Antibody substitutions at a helical site on a Nif11 domain-containing protein

This site on the Nif11 domain-containing protein from Synechococcales mixes hydrophobic helical surface with acidic and basic side chains. An antibody has to cover the nonpolar patches while leaving each nearby charge a partner or access to water. All the structures and outcomes described here were predicted, and none was measured.

Target sequence: MARDELHPGGFSMSKQQLEQFLDKAAGSVSLKQQIDQCGTDNACLVALGRENGHTFSAATVSRWQRDHV

Starting antibody Fv: VH: EVQLVQSGAEVKKPGASVKVSCKASGYTFTFEYMHWVRQAPGQGLEWIGYIFPKFSIATYRRKFQGRVTMTADTSTSTVYMELSSLRSEDTAVYYCARKNTSKTSISGFAYWGQGTLVTVSS VL: DVQVTQSPSSLSASVGDRVTITCRSSQSLLDDDGDYDLSWYLHKPGKAPQLLIYEASNRFSGVPDRFSGSGSGTDFTLTISSLQPEDFATYYCQQRYNVRLTFGQGTKVEIK

Backbone model:
């Protein structure tokens, strides 16, 4: 996990994992509610992703938000 | 070509609510956020909040918490901002704004709606 | 929340003048990628705001070379090297470091 963040390929894979999680969540009322409950807590999103089979870091979430928000 | 087209001007009485729409046209990637910004007469730009349309999940500036609700209809690529319990100081031009789907580091609001004047008067 | 404060609130200038506007943040805007999350906008009455500068120093597409941004940490500057008639407007900085964005109070540039 931390090693992936230190390599360009690792960030690309971690970003891919985040986006796959968000796509999965779009089809799930329960996951959308859980994401909403995380609010702006990136660690909460990381934990939720891991519980749902997707591994990405808080740094990846922050970077993704900066690129999209 | 991305365009943001907003609903027309509104005149409201104090205590009422207003709902402003912002329709995106052109291709919009599903991970795009939409922001709302307003400017009251003689005042600066004020950020109100944003919505992530894919999930209809929003974050608001704290002063608007409890009075603003943002929603989205992804089938029509339209977002809405509703402001309740209107007061005269809510008279402003309201803008939707966003950045494009980011494949670069362009972080500012490159795309803005034309603005919607909301007038709150007795 | 992160606050940004502009200086001056207004100024009078002539065509051809060099104009500088400053923006000071309540905390560093340096993000994890080494970028400063500050944008500059131009706003004229009756029109939507226009993006000028993003990430403190990058000129947005189509923005004339006379506009430049600089600064780091908490202190940022927008410079117009030679003011043109179309540049009389109100300018805003915006922090994008926090998800709850904030604008500066604005700087009105008026013709002398």
């Amino acid at each position: 996990m931390a090693r992936d963040e230190l390599h360009p390929g690792g960030f690309s894979m971690s970003k891919q994992q985040l986006e796959q999680f968000l796509d999965k969540a779009a089809g799930s009322v329960s996951l959308k509610q859980q994401i909403d409950q995380c609010g702006t807590d990136n660690a909460c999103l990381v934990a939720l992703g891991r519980e749902n089979g997707h591994t990405f870091s808080a740094a990846t979430v922050s970077r993704w938000q900066r690129d999209h928000v | 070509e991305v365009q943001l087209v907003q609903s027309g001007a509104e005149v409201k009485k104090p205590g009422a609510s207003v709902k402003v729409s912002c329709k995106a046209s052109g291709y919009t990637f599903t991970f795009e956020y939409m922001h709302w910004v307003r400017q009251a007469p003689g005042q600066g730009l004020e950020w109100i909040g944003y919505i992530f349309p894919k999930f209809s999940i929003a974050t608001y500036r704290r002063k608007f918490q409890g009075r603003v609700t943002m929603t989205a209809d992804t089938s029509t690529s339209t977002v809405y901002m509703e402001l309740s319990s209107l007061r005269s100081e809510d008279t402003a031009v309201y803008y939707c704004a966003r950045k494009n789907t980011s494949k670069t580091s362009i972080s500012g609001f490159a795309y803005w709606g034309q603005g919607t004047l909301v007038t709150v008067s007795s | 929340d992160v606050q940004v404060t502009q200086s001056p609130s207004s100024l009078s200038a002539s065509v051809g003048d060099r104009v500088t506007i400053t923006c000071r943040s309540s905390q560093s805007l340096l993000d994890d990628d080494g970028d400063y999350d500050l944008s500059w906008y131009l706003h004229k009455p009756g029109k939507a705001p226009q993006l000028l500068i993003y990430e403190a120093s990058n000129r947005f597409s189509g923005v004339p070379d006379r506009f430049s941004g600089s600064g780091s940490g908490t202190d940022f500057t927008l410079t117009i090297s030679s003011l043109q008639p179309e540049d009389f407007a109100t300018y805003y900085c915006q922090q994008r470091y926090n998800v709850r964005l904030t604008f500066g109070q604005g700087t009105k540039v008026e013709i002398k």

Residues are numbered sequentially along each chain, without an antibody numbering scheme. At the start, heavy-chain Phe31, Tyr33 and Phe52 gathered around target Trp64, heavy-chain Phe55 lay against a neighbouring helical patch, and heavy-chain Lys99 met the target's C-terminal end. Salt bridges joined heavy-chain Lys54 to target Asp23, light-chain Asp31 to target Arg66, and light-chain Asp33 to target Arg63 and Arg66. This antibody was the initial working design, meaning the best so far, from which each mutant was made and against which it was judged.

The predicted binding outcome for arginine in place of heavy-chain Tyr50 was a loss. The tyrosine, in CDR-H2, had rested against Val69, the target's last residue. The arginine could not be placed reliably, but a charged group is plausibly a poor neighbour for a valine side chain.

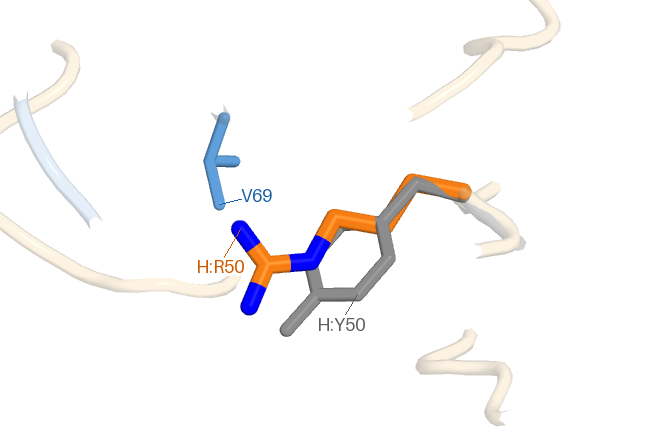
Arginine in place of heavy-chain Tyr50 is overlaid on the earlier pose near target Val69, with the old side chain gray, the new one orange and the target blue. Only one of the repeated predictions is pictured each time, with dashes for its possible hydrogen bonds; the text counts only contacts that most of the models share.

Per the model, tyrosine in place of heavy-chain Ser102 probably lowered affinity. This CDR-H3 serine had made no lasting contact with the target, and the mutant's pose was uncertain, so the contacts did not explain the loss.

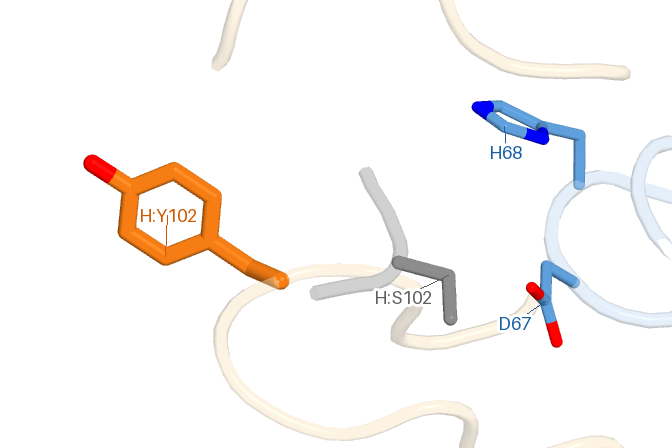
Tyrosine in place of heavy-chain Ser102 is overlaid on the earlier pose, with target Asp67 and His68.

Introducing isoleucine in place of heavy-chain Lys99 reduced the computed affinity. The lysine, also in CDR-H3, had lain along target Asp67, His68 and Val69 and hydrogen-bonded to the Asp67 backbone. No dependable pose emerged for the mutant, but an isoleucine side chain cannot donate that bond, which may account for the cost.

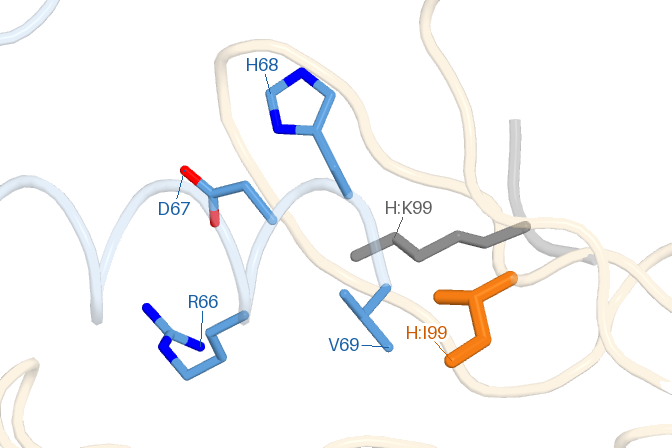
Isoleucine in place of heavy-chain Lys99 is overlaid on the earlier pose beside target Arg66 through Val69.

With tryptophan in place of heavy-chain Phe55, the antibody was predicted to bind less tightly. From CDR-H2, the phenyl ring had touched target Leu22, Ala25, Ala26, Lys32 and Ile35, a largely aliphatic surface. The larger indole may have been too bulky there, although its position remained unsettled.

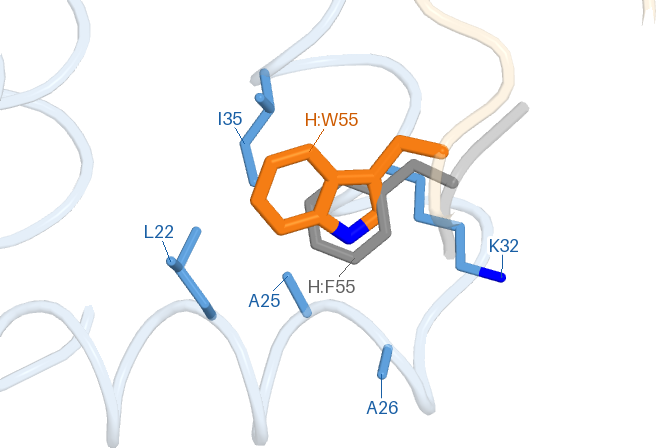
Tryptophan in place of heavy-chain Phe55 is shown with target Leu22, Ala25, Ala26, Lys32 and Ile35.

For histidines in place of both heavy-chain Phe31 and Phe52, the modelled result was a loss of binding. Phe31, in CDR-H1, had contacted target Glu19, Leu22, Trp64 and His68, and Phe52, in CDR-H2, had shared Trp64. Smaller, more polar rings would presumably cover this surface less well, but the pose was unreliable and neither substitution was tested alone.

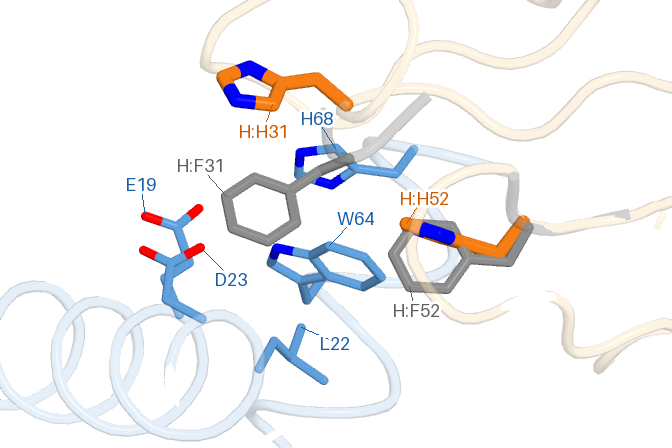
Histidines in place of heavy-chain Phe31 and Phe52 are overlaid on the earlier pose, with target Glu19, Leu22, Trp64 and His68.

Tyrosine in place of heavy-chain Glu32, together with leucine in place of heavy-chain Phe52, probably weakened binding, according to the model. Glu32 had no stable partner on the target, whereas Phe52 had leaned on target Trp64. Losing that aromatic pairing is one possible cause, though the new contacts were uncertain and the tyrosine could also have disturbed CDR-H1.

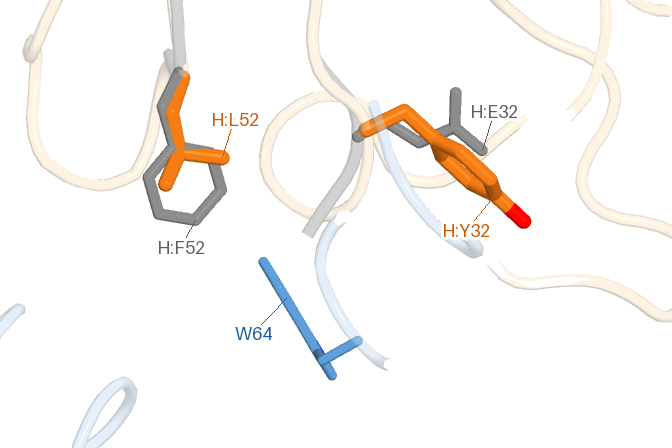
Tyrosine in place of heavy-chain Glu32 and leucine in place of heavy-chain Phe52 are overlaid on the earlier pose, with target Trp64.

Putting tyrosine in place of heavy-chain Phe55 lowered the predicted affinity. This added only a hydroxyl to the ring that had faced the target's leucine, alanines and isoleucine. The mutant gave no trustworthy pose, but taken with the tryptophan result, it suggested little tolerance for extra size or polarity.

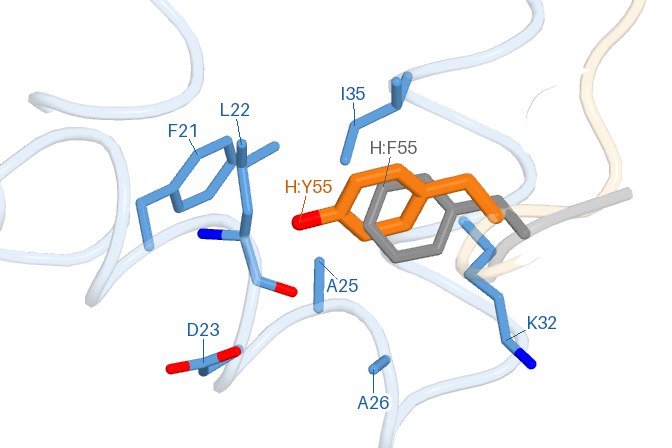
Tyrosine in place of heavy-chain Phe55 is overlaid on the earlier pose, with target residues including Leu22, Ala25, Ala26 and Ile35.

With histidine in place of heavy-chain Tyr33 and tryptophan in place of heavy-chain Phe52, the modelled antibody appeared to bind less tightly. Tyr33 had spanned target Trp64, His68 and Val69, with Phe52 also against Trp64. Shrinking one ring while enlarging the other may have spoiled their joint fit, but the new arrangement was unclear and the two effects could not be separated.

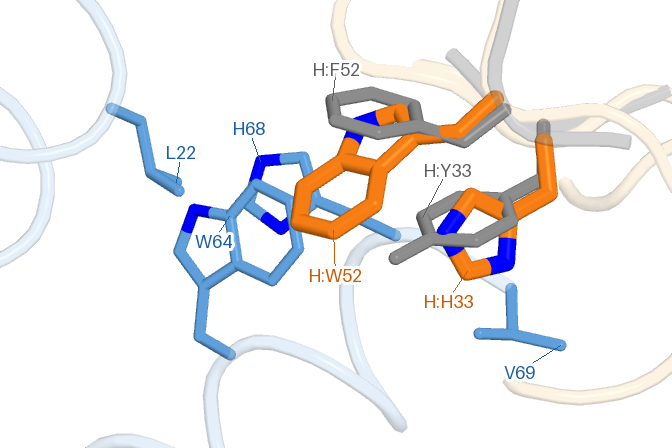
Histidine in place of heavy-chain Tyr33 and tryptophan in place of heavy-chain Phe52 are shown with target Leu22, Trp64, His68 and Val69.

The predicted outcome for leucine in place of heavy-chain Phe31 was a wash, and the working design kept its phenylalanine. Whether leucine preserved the contacts with target Glu19, Leu22, Trp64 and His68 could not be established. Its tolerance suggested that hydrophobic bulk mattered more here than aromaticity.

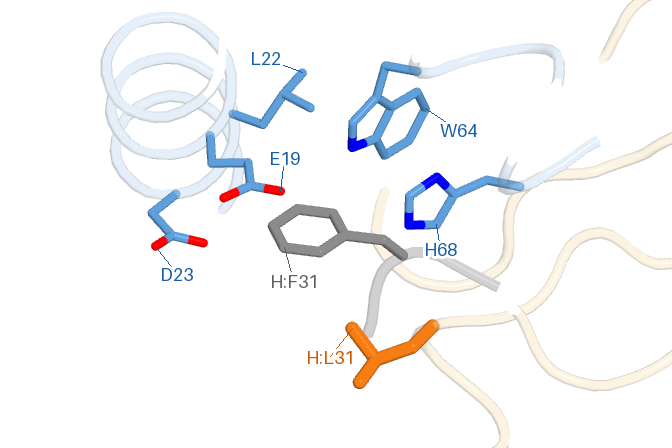
Leucine in place of heavy-chain Phe31 is shown with target Glu19, Leu22, Asp23, Trp64 and His68.

The model indicated that valine in place of heavy-chain Lys99 probably lowered affinity. Its placement was doubtful, but like isoleucine, valine is beta-branched and has neither lysine's reach nor a side-chain donor for the target Asp67 backbone. The starting antibody remained the working design.

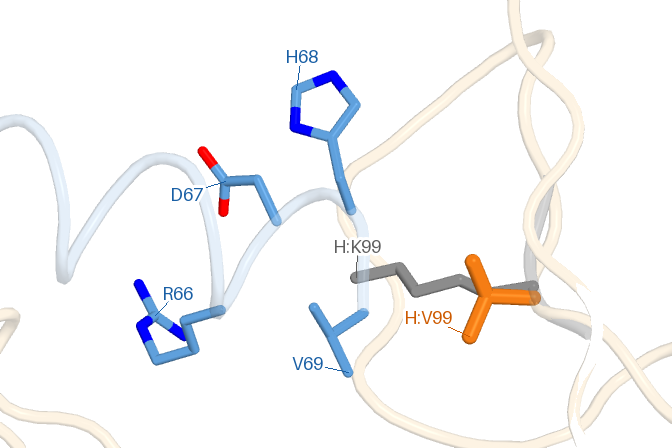
Valine in place of heavy-chain Lys99 is overlaid on the earlier pose beside target Arg66 through Val69.

Introducing glutamate in place of heavy-chain Ser102 raised the predicted affinity greatly, and this mutant became the working design. Neither serine nor glutamate touched the target consistently, so direct contacts did not explain the gain. An effect of the negative charge on CDR-H3 conformation or on longer-range electrostatics is conceivable, and would be one that tyrosine could not supply.

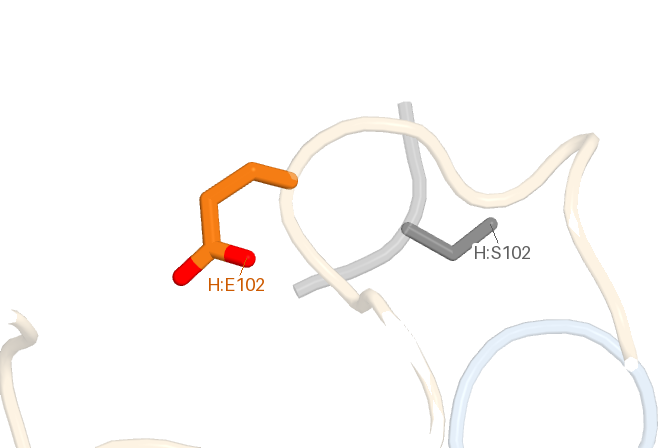
Glutamate in place of heavy-chain Ser102 is shown with the old antibody overlaid on the new pose and no target residue near enough to draw.

With leucine in place of heavy-chain Tyr50 and glycine in place of heavy-chain Ser56, the antibody was computed to bind more tightly, and both substitutions were carried forward. Leucine only grazed target Val69, where tyrosine had packed against it, and position 56 had no persistent contact before or after. Nearby, heavy-chain Ile57 gained a contact with target Lys32. A smaller, uncharged residue at 50 and a flexible glycine may have let CDR-H2 settle differently, but neither could be credited alone.

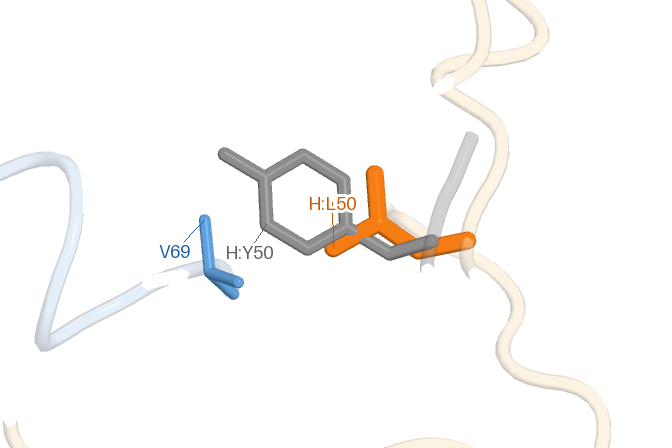
Leucine in place of heavy-chain Tyr50 is shown with target Val69.

For glycine in place of heavy-chain Phe55 combined with arginine in place of heavy-chain Lys99, the predicted outcome against the updated working design was a large loss. Glycine removed the whole side chain that had covered the aliphatic patch. Arginine kept the positive charge, but its broad guanidinium might not meet the target Asp67 backbone as lysine had. The pose was uncertain, as was each substitution's share of the loss.

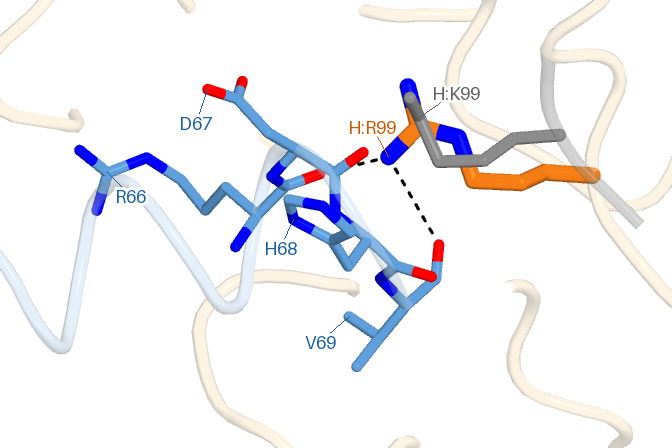
Arginine in place of heavy-chain Lys99 is shown with target Arg66 through Val69.

Per the model, tyrosine in place of heavy-chain Phe55 plus isoleucine in place of heavy-chain Lys99 probably cut affinity sharply. Each had been unfavorable alone in the starting antibody. Neither could be located with confidence here, but together they plausibly compromised both the aliphatic packing and the backbone hydrogen bond.

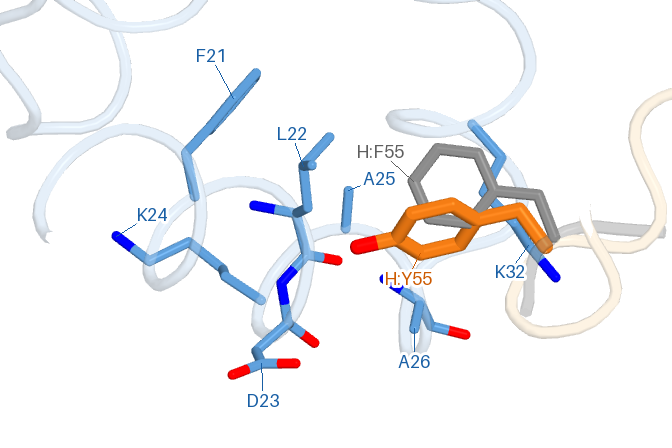
Tyrosine in place of heavy-chain Phe55 is overlaid on the earlier pose, with target Phe21 through Ala26 and Lys32.

Introducing leucine in place of heavy-chain Phe55 raised the computed affinity, and the substitution was kept. Leucine retained the contacts with target Ala25, Ala26, Lys32 and Ile35 but gave up target Leu22, which heavy-chain Phe52 and Lys54 now reached. Heavy-chain Ile57 exchanged its contact with target Lys32 for one with Ile35. A compact hydrophobic residue seems to have covered the patch while letting its neighbours close in, which would fit the losses with larger rings.

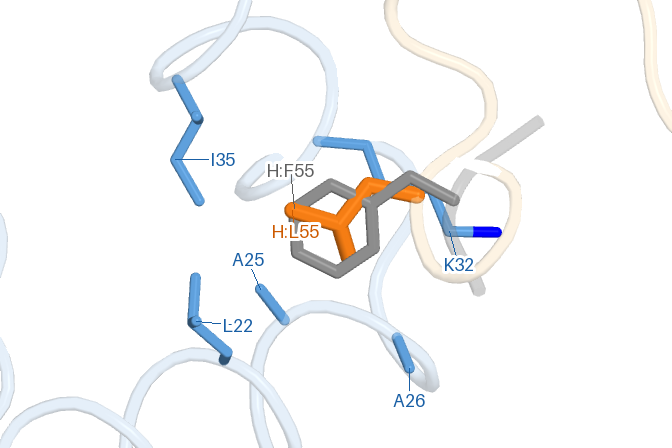
Leucine in place of heavy-chain Phe55 is shown with target Leu22, Ala25, Ala26, Lys32 and Ile35.

This last mutant was the best overall, carrying heavy-chain Leu50, Leu55, Gly56 and Glu102 with an unchanged light chain. It was predicted to bind far better than the start, and its confidently modelled interface also included heavy-chain Thr104 against target Asp67.

Final sequence: VH: EVQLVQSGAEVKKPGASVKVSCKASGYTFTFEYMHWVRQAPGQGLEWIGLIFPKLGIATYRRKFQGRVTMTADTSTSTVYMELSSLRSEDTAVYYCARKNTEKTSISGFAYWGQGTLVTVSS VL: DVQVTQSPSSLSASVGDRVTITCRSSQSLLDDDGDYDLSWYLHKPGKAPQLLIYEASNRFSGVPDRFSGSGSGTDFTLTISSLQPEDFATYYCQQRYNVRLTFGQGTKVEIK

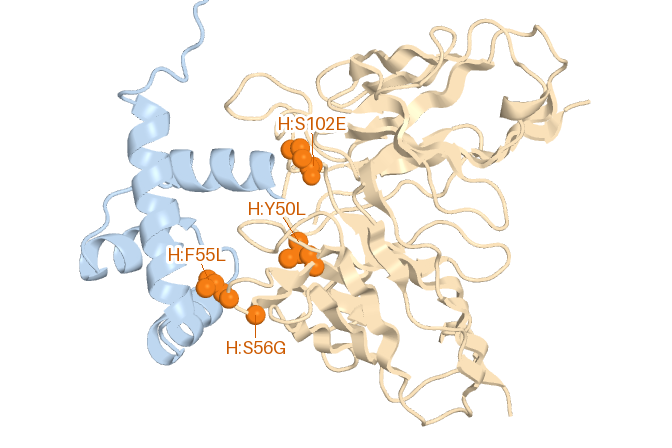
The whole final complex is shown with the target pale blue, the antibody pale orange and the side chains that differ from the start as orange spheres.

For this target, the predictions favored a hydrophobic centre with polar partners around it. Heavy-chain position 55 did best with a medium-sized nonpolar side chain against target Ala25, Ala26 and Ile35. Around target Trp64, they favored keeping heavy-chain Tyr33 and Phe52, though these were changed only in double mutants, and either phenylalanine or leucine at 31. They also favored heavy-chain Lys99, which bonded to the target Asp67 backbone, the heavy-chain pair Leu50 and Gly56, and heavy-chain Glu102 despite its lack of a steady contact. The salt bridges from heavy-chain Lys54 and light-chain Asp31 and Asp33 persisted but were never tested. On the heavy chain, the predictions argued against larger or more polar rings at 55, beta-branched hydrophobic residues at 99, paired histidines at 31 and 52, arginine at 50 and tyrosine at 102.